Ranking antibody Fv mutants against a DUF4160 protein

The target was a DUF4160 domain-containing protein from Bacteroidota.

Target sequence: MPTIIIVNGYRFYFYSNENDEPVHIHVEKAEGNAKYWLDPIQEAYSYDFTARQRKDIAKLVNEHCDTLKEAWYEYFK

Starting Fv, numbered sequentially along each chain: VH: QVQLVQSGAEVKKPGASVKVSCKASGYTFTYYMIEWVRQAPRQGLEWMGEIQPNYPYIRLNQKFKDRVTMTRDTSTSTVYMELSSLRSEDTAVYYCARDDPDALFAYWGQGTLVTVSS VL: DIVMTQTPLSLSVTPGQPASISCRSSQSLSKKGPPDPLYWYLHKPGQPPQLLIYEASNRASGVPDRFSGSGSGTDFTLKISRVEAEDVGVYYCMQYYESPVTFGGGTKVEIK

Backbone model:
């Protein structure tokens, strides 16, 4: 599970064995975890994050989208 | 100066729809989220939802489910809230508000009175 | 939905005296770590609401230091150290802990 970035305590990562899914990212902090599609950007699910945290995560995903997508495509060729 | 100017008061019949506009000025429209809140007569404040003008982020209060649509037009720096299948209990003042990074609902529009009567 | 309960429903305060407003949430706002997403607003007659306190204890820009917020978890308090005539209105707490965002029922503050 490569970690791509850590921002404001949120860890952005993907699993090394994803089965040809569309480009996405997983997010975790403490007990919270979420998944975002990156093209187009859309929250797939979110568990144990507050509404405020979900808003902040969405902002971070949009701000770092290019970095996250580049890391995905580099890893999964 | 930050300003949010809303469309004028409306009178509607039950079953109709209303679309309230919120025109932003004095800041970069796409940098900040817009919230929608209403207040029925002699009632408290009720959150309707939020929209980010720059990217696809919309959260709606489930109470309104299929009755609320939020859209934006970046060319006019305007967000819209449309409420359909109006009922008398939808009579309220509807507000748009802009968030700051830490300070939610930091700037408010003047409010739009929507009256639903038969 | 998280229910936000405010007490008292109304206050009549002698000018210059302190006031205290309680906000209690139906579930803890601290379970997912600080800061607690709890906000206080003042709705004055004839004006839109204005933000007073964000994240339980931080004063918004331009808010006088006679206003303070405290508390965590399920119990939050807004205090006005010396009530002035311009403080008249309805005070609301709000949680942004889970969707939908919900407000308290309001506390009306009047001068006697």
């Amino acid at each position: 599970m490569p970690t791509i970035i850590i921002v404001n305590g949120y860890r952005f990562y993907f699993y090394s064995n994803e089965n040809d899914e569309p480009v996405h990212i997983h997010v975790e902090k403490a007990e919270g975890n979420a998944k975002y599609w990156l093209d187009p950007i859309q929250e797939a699910y979110s568990y144990d994050f507050t509404a405020r945290q979900r808003k902040d995560i969405a902002k971070l995903v949009n701000e770092h989208c290019d970095t996250l997508k580049e890391a995905w495509y580099e890893y999964f060729k | 100066q930050v300003q949010l100017v809303q469309s004028g008061a409306e009178v509607k019949k039950p079953g109709a729809s209303v679309k309230v506009s919120c025109k932003a000025s004095g800041y970069t429209f796409t940098y900040y989220m817009i919230e929608w809140v209403r207040q029925a007569p002699r009632q408290g404040l009720e959150w309707m939802g939020e929209i980010q003008p720059n990217y696809p982020y919309i959260r709606l209060n489930q109470k309104f489910k299929d009755r609320v649509t939020m859209t934006r037009d970046t060319s006019t720096s305007t967000v819209y809230m449309e409420l359909s299948s109006l009922r008398s209990e939808d009579t309220a003042v509807y507000y748009c508000a802009r968030d700051d990074p830490d300070a939610l609902f930091a700037y408010w529009g003047q409010g739009t009175l929507v009256t639903v009567s038969s | 939905d998280i229910v936000m309960t405010q007490t008292p429903l109304s206050l009549s305060v002698t000018p210059g005296q302190p006031a205290s407003i309680s906000c209690r949430s139906s579930q803890s706002l601290s379970k997912k770590g600080p800061p607690d997403p709890l906000y206080w607003y003042l709705h004055k007659p004839g004006q839109p609401p204005q933000l007073l306190i964000y994240e339980a204890s931080n004063r918004a820009s331009g808010v006088p230091d006679r206003f303070s917020g405290s508390g965590s978890g399920t119990d939050f308090t807004l205090k006005i150290s010396r009530v002035e005539a311009e403080d008249v209105g309805v005070y609301y707490c709000m949680q942004y802990y889970e969707s939908p965002v919900t407000f308290g029922g309001g506390t009306k503050v009047e001068i006697k």

Every structure and binding outcome here was predicted, and nothing was measured.

The first mutant combined heavy-chain E to R at position 35 and Y to F at position 57 with light-chain K to Y at position 32 and Y to F at position 96. It came out behind the start in the prediction. Neither Fv could be placed reliably on the target, so contacts could not explain the difference. The start remained the working design.

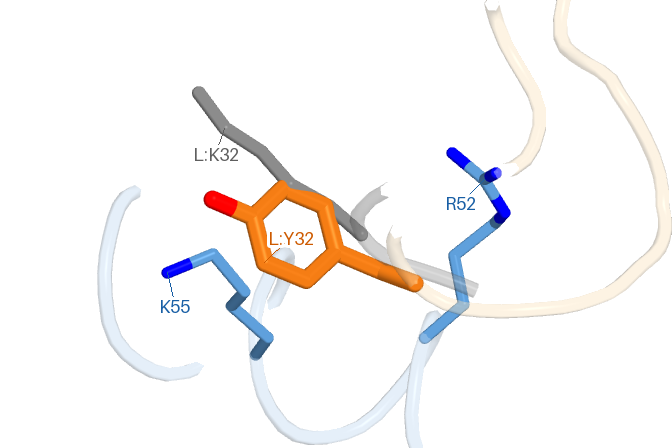
Light-chain K to Y at position 32 near target R52 and K55, with the old binder laid onto the new pose, the old side chain gray, the new one orange and target residues blue. Dashes in these pictures mark polar contacts in a single prediction; the description keeps to bonds found in a majority of the models.

Light-chain P to Q at position 37, in CDR-L1, was expected to help greatly. The Fv now took a well-defined pose, in which Q37 lay against target R52 and hydrogen-bonded to it. A glutamine amide can accept a hydrogen bond from arginine, which a proline side chain cannot, and removing proline may also have let the loop adjust. This mutant became the working design.

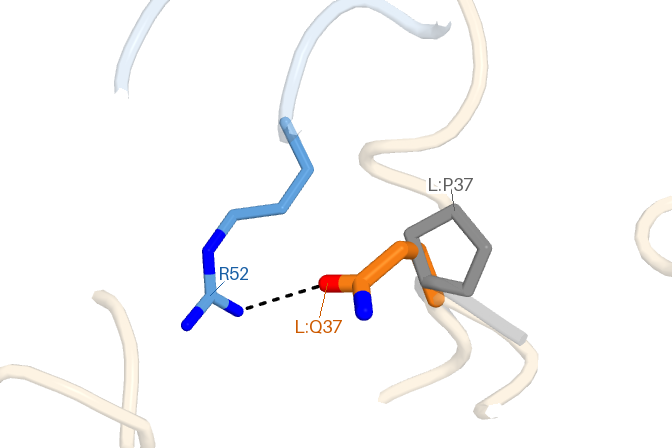
Light-chain P to Q at position 37, with target R52.

Heavy-chain E to P at position 35, in CDR-H1, fell far behind in the prediction and was dropped. The glutamate had only grazed target K55, yet with proline the pose became uncertain. Proline removed both a negative charge near that lysine and a backbone NH, so it may have disturbed the Fv's own structure as well as the interface.

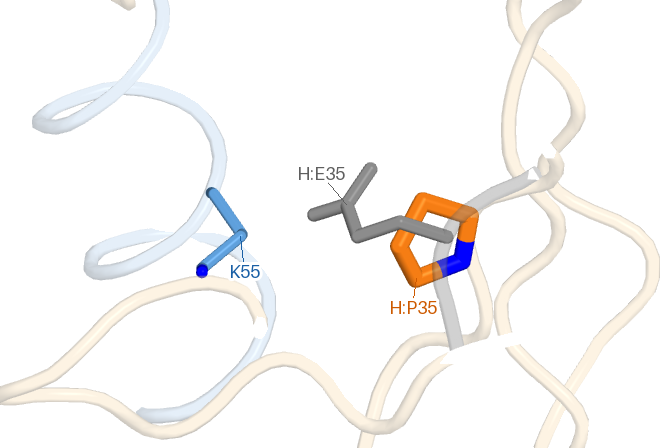
Heavy-chain E to P at position 35, with target K55.

The next mutant carried heavy-chain Y to E at position 57 and R to Y at position 59, plus light-chain Y to N at position 97 and E to L at position 98. The set was expected to hurt badly and was not kept. Heavy-chain Y57 had rested on target K55 and A58, while light-chain Y97 had covered target T50 and made a backbone hydrogen bond with A51. Replacing heavy-chain R59 removed a like charge near target R54, but any relief was apparently outweighed, and no dependable pose remained.

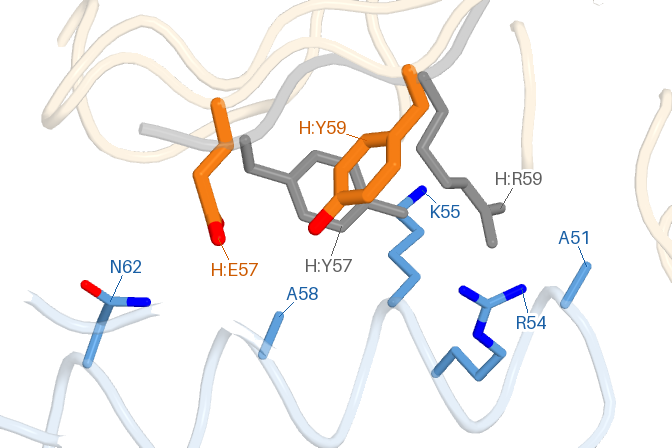
Heavy-chain R to Y at position 59 and Y to E at position 57, laid onto the earlier pose near target R54, K55 and A58.

Heavy-chain Y to F at position 55 was tried with light-chain P to N at position 35, Y to S at position 97 and E to Q at position 98. The prediction put this mutant far behind the working design. Heavy-chain Y55 had lain against target A58, K59 and N62, and the mutant had no clear placement. Phenylalanine kept that ring, whereas serine removed the light-chain ring beside target T50. That made position 97 a plausible cause, though no mutation was isolated.

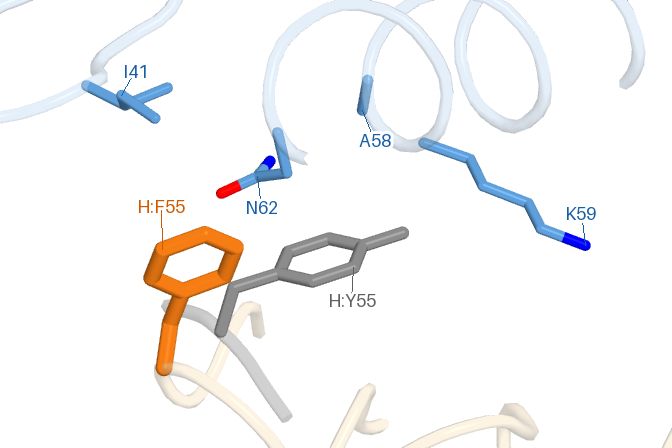
Heavy-chain Y to F at position 55, laid onto the earlier pose near target I41, A58, K59 and N62.

Another mutant joined heavy-chain M to N at position 33 and L to E at position 104 to light-chain Y to D at position 96 and E to F at position 98. It was predicted to hurt severely and was set aside. In CDR-L3, Y96 had nestled against target A51, R52 and K55, with a backbone hydrogen bond to R52, and heavy-chain M33 had leaned on K55. The pose was no longer reliable. Acids might seem suited to this basic patch, but arginine and lysine also have long nonpolar stems, and losing the groups that covered them probably mattered more.

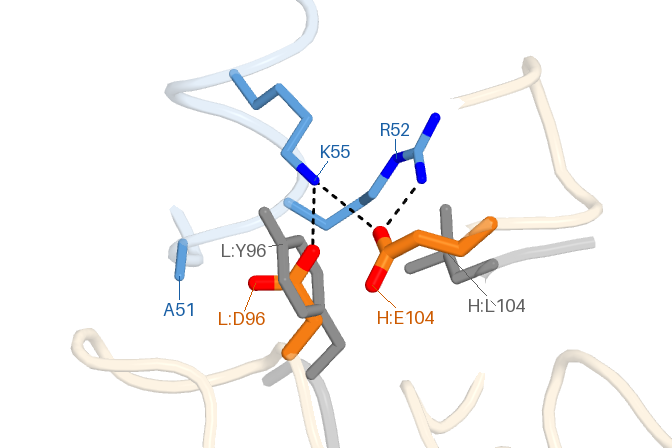
Light-chain Y to D at position 96 and heavy-chain L to E at position 104, with target A51, R52 and K55.

Heavy-chain Y to N at position 31, in CDR-H1, came out ahead in the prediction. Neither residue made a consistent contact with the target, and light-chain K32 lost a hydrogen bond to the backbone of target F49, so the contacts did not explain the gain. Heavy-chain N31 joined light-chain Q37 in the working design.

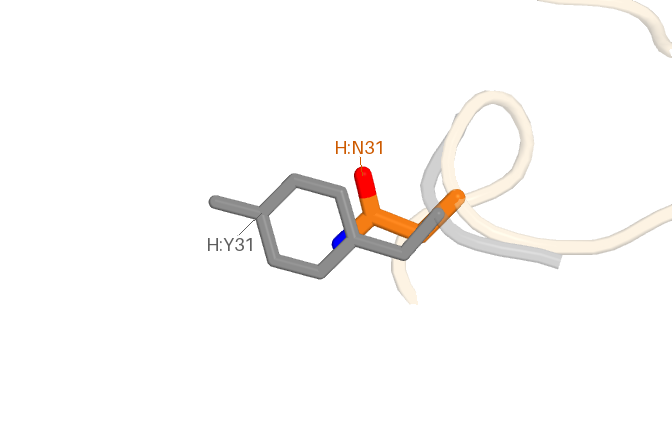
Heavy-chain Y to N at position 31, with no target residue near enough to draw.

Light-chain P to V at position 34, in CDR-L1, came out about level in the prediction. Valine touched target Q53, where proline had made no lasting contact. Light-chain K31 gained contacts with target D48, T50 and Q53, while its neighbour K32 left D48 and T50. The loop seemed to have traded one set of contacts for another, and proline was retained.

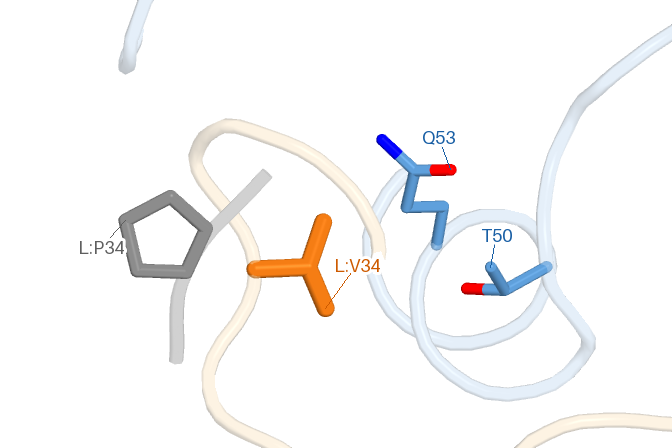
Light-chain P to V at position 34, with target T50 and Q53.

Light-chain S to E at position 99, in CDR-L3, was expected to make little difference. Serine had just brushed target A51, whereas glutamate formed a salt bridge with target R54, and heavy-chain E35 gained one with target K55. Charged groups give up water to pair, which may have cancelled the benefit. The working design was unchanged.

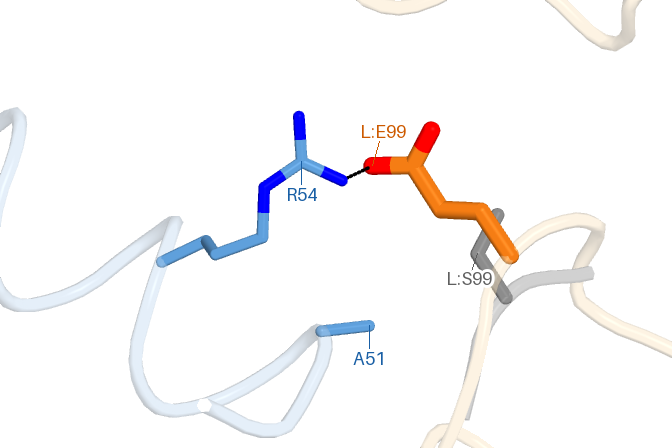
Light-chain S to E at position 99, with target A51 and R54.

Heavy-chain Y to D at position 55 came with light-chain Q to L at position 37, A to N at position 56 and E to P at position 98. Together they trailed far behind in the prediction and were discarded. The Fv no longer settled into a clear pose. Leucine could not make the hydrogen bond that light-chain Q37 had offered target R52, and aspartate lacked the ring that had met target A58 and N62. Either loss could have contributed.

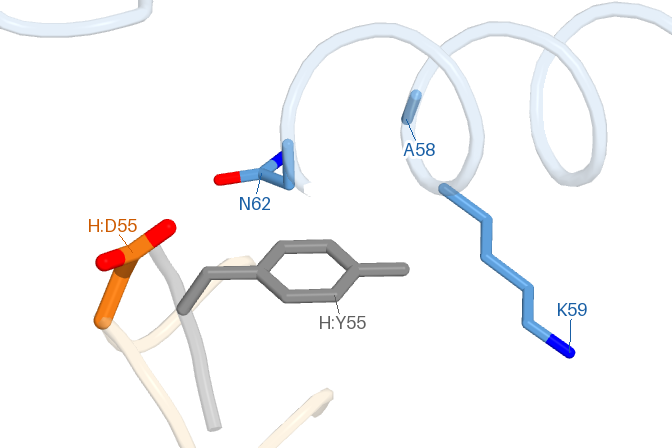
Heavy-chain Y to D at position 55, laid onto the earlier pose near target A58, K59 and N62.

The next mutant had heavy-chain Y to W at position 55 and Y to F at position 57, with light-chain K to V at position 32 and Y to N at position 96. These were expected to hurt greatly, and none was kept. The pose became doubtful even though both heavy-chain positions stayed aromatic. Light-chain K32 had touched target D48 and T50, and Y96 had spanned target A51, R52 and K55. Losing that ring was a likely cost, although the bulk of tryptophan could also have interfered.

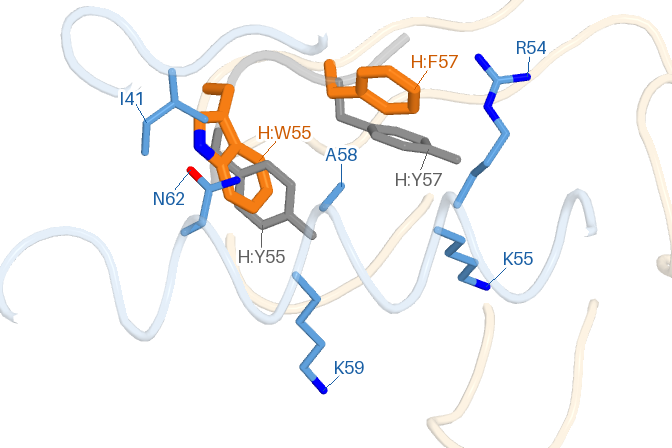
Heavy-chain Y to W at position 55 and Y to F at position 57, laid onto the earlier pose near target K55, A58 and N62.

Heavy-chain Y to S at position 55, in CDR-H2, came out far behind in the prediction on its own. Tyrosine had fitted against target A58 and N62, while serine scarcely reached N62. Heavy-chain Y57 and light-chain K32 also lost packing. New salt bridges from heavy-chain E35 and E50 to target K55 did not make up for this, suggesting that the helix needed a larger side chain against it. Tyrosine stayed.

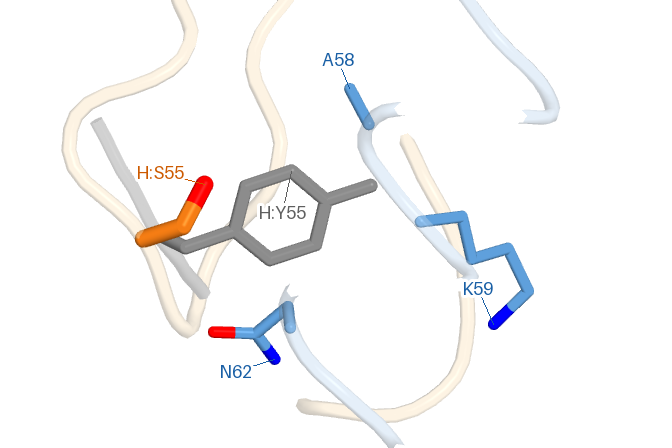
Heavy-chain Y to S at position 55, with target A58, K59 and N62.

Heavy-chain N to K at position 54, Y to N at position 57 and P to H at position 101 were combined with light-chain S to E at position 99. The prediction put this mutant far ahead, and it became the working design. The pose shifted. Heavy-chain N57 lay against target I41, whereas tyrosine had covered K55 and A58. Heavy-chain K54 skimmed target N62 and E63, where asparagine had made no stable contact, and H101 only grazed target R52, giving up proline's backbone hydrogen bond.

Elsewhere, heavy-chain M33 gained packing on target A58 and K59, and heavy-chain N31 gained a backbone hydrogen bond to K59. Light-chain E99 again paired with target R54, but it had been neutral alone. The gain therefore probably depended on the heavy-chain mutations or on the combination, and no single one could be credited.

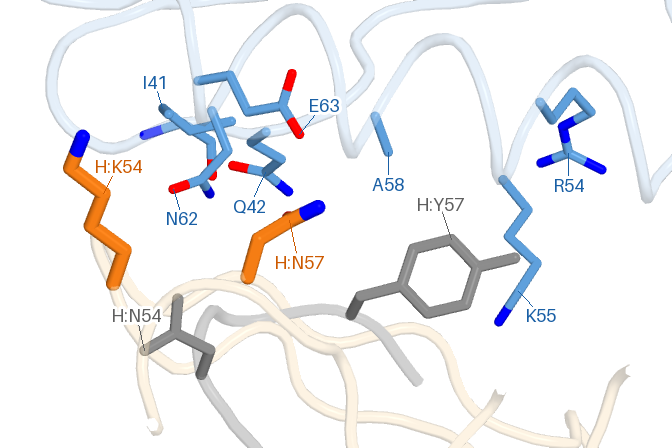
Heavy-chain Y to N at position 57 and N to K at position 54, with target I41, K55, A58, N62 and E63.

Heavy-chain D to G at position 99, in CDR-H3, was expected to hurt a great deal and was rejected. Aspartate had formed a salt bridge with target K55, and glycine made no persistent contact. Heavy-chain N31 and N57 lost their contacts too, and a new bridge from heavy-chain R59 to target E43 did not compensate. The acid probably helped anchor K55, and glycine may also have loosened the loop.

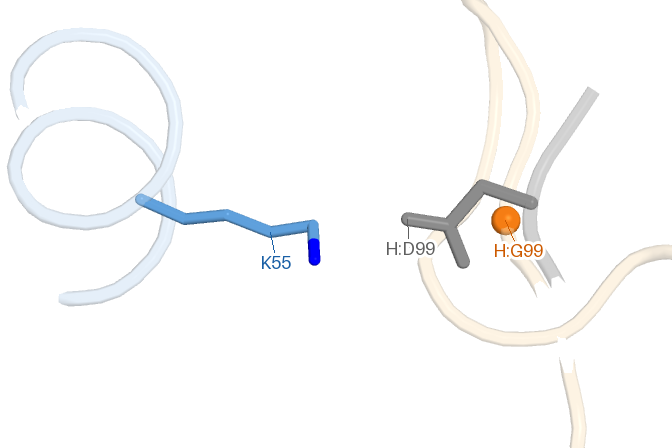
Heavy-chain D to G at position 99, with target K55.

Light-chain K to T at position 31, in CDR-L1, left the prediction about even. Lysine had touched target T50 and hydrogen-bonded to Q53 and the backbone of D48, while threonine hardly reached T50. Those contacts apparently added little overall, and the mutation was not carried forward.

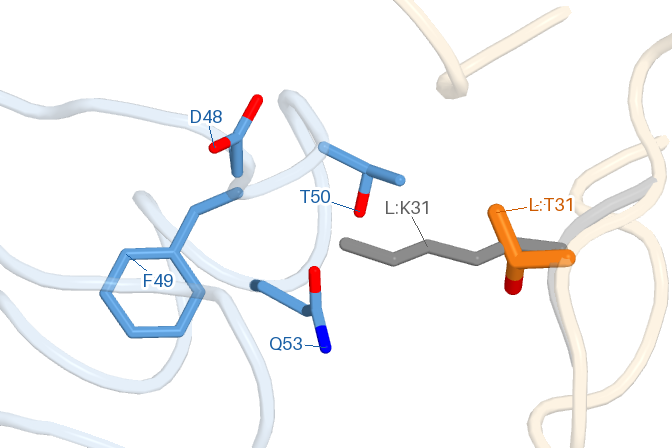
Light-chain K to T at position 31, with target D48, F49, T50 and Q53.

The best design overall carried heavy-chain N31, K54, N57 and H101 with light-chain Q37 and E99. It came out far ahead of the start in the prediction, with a confidently modelled interface.

Final sequence: VH: QVQLVQSGAEVKKPGASVKVSCKASGYTFTNYMIEWVRQAPRQGLEWMGEIQPKYPNIRLNQKFKDRVTMTRDTSTSTVYMELSSLRSEDTAVYYCARDDHDALFAYWGQGTLVTVSS VL: DIVMTQTPLSLSVTPGQPASISCRSSQSLSKKGPPDQLYWYLHKPGQPPQLLIYEASNRASGVPDRFSGSGSGTDFTLKISRVEAEDVGVYYCMQYYEEPVTFGGGTKVEIK

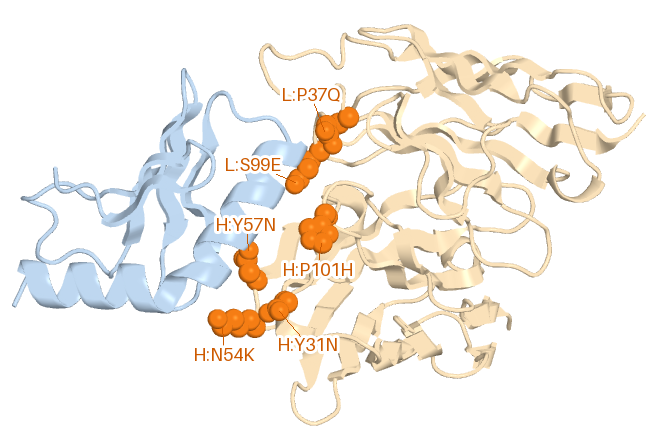
The whole final complex, with the target pale blue, the binder pale orange and side chains that differ from the start as orange spheres.

The predictions favored a binder that surrounded target R52 and K55 with both polar partners and nonpolar cover. Target R52 formed salt bridges with heavy-chain D102 and light-chain E55, hydrogen-bonded to light-chain Q37 and Y39, and lay against heavy-chain L104. Target K55 paired with heavy-chain E35, E50 and D99, and was flanked by heavy-chain M33 and light-chain Y96. Light-chain Y96 and Y97 also hydrogen-bonded backbone to backbone with target R52 and A51. Farther along, heavy-chain Y55 rested on target I41, N62 and C65 and hydrogen-bonded to D66.

Single mutations gave the clearest support for glutamine at light-chain 37, an acid at heavy-chain 99 and tyrosine at heavy-chain 55. Support for aromatic rings at light-chain 96 and 97 came only from combined mutants, while light-chain 31 and 34 tolerated the changes tried. The predictions disfavored proline at heavy-chain 35, shrinking heavy-chain Y55 or D99, and counting on extra salt bridges to make up for lost packing.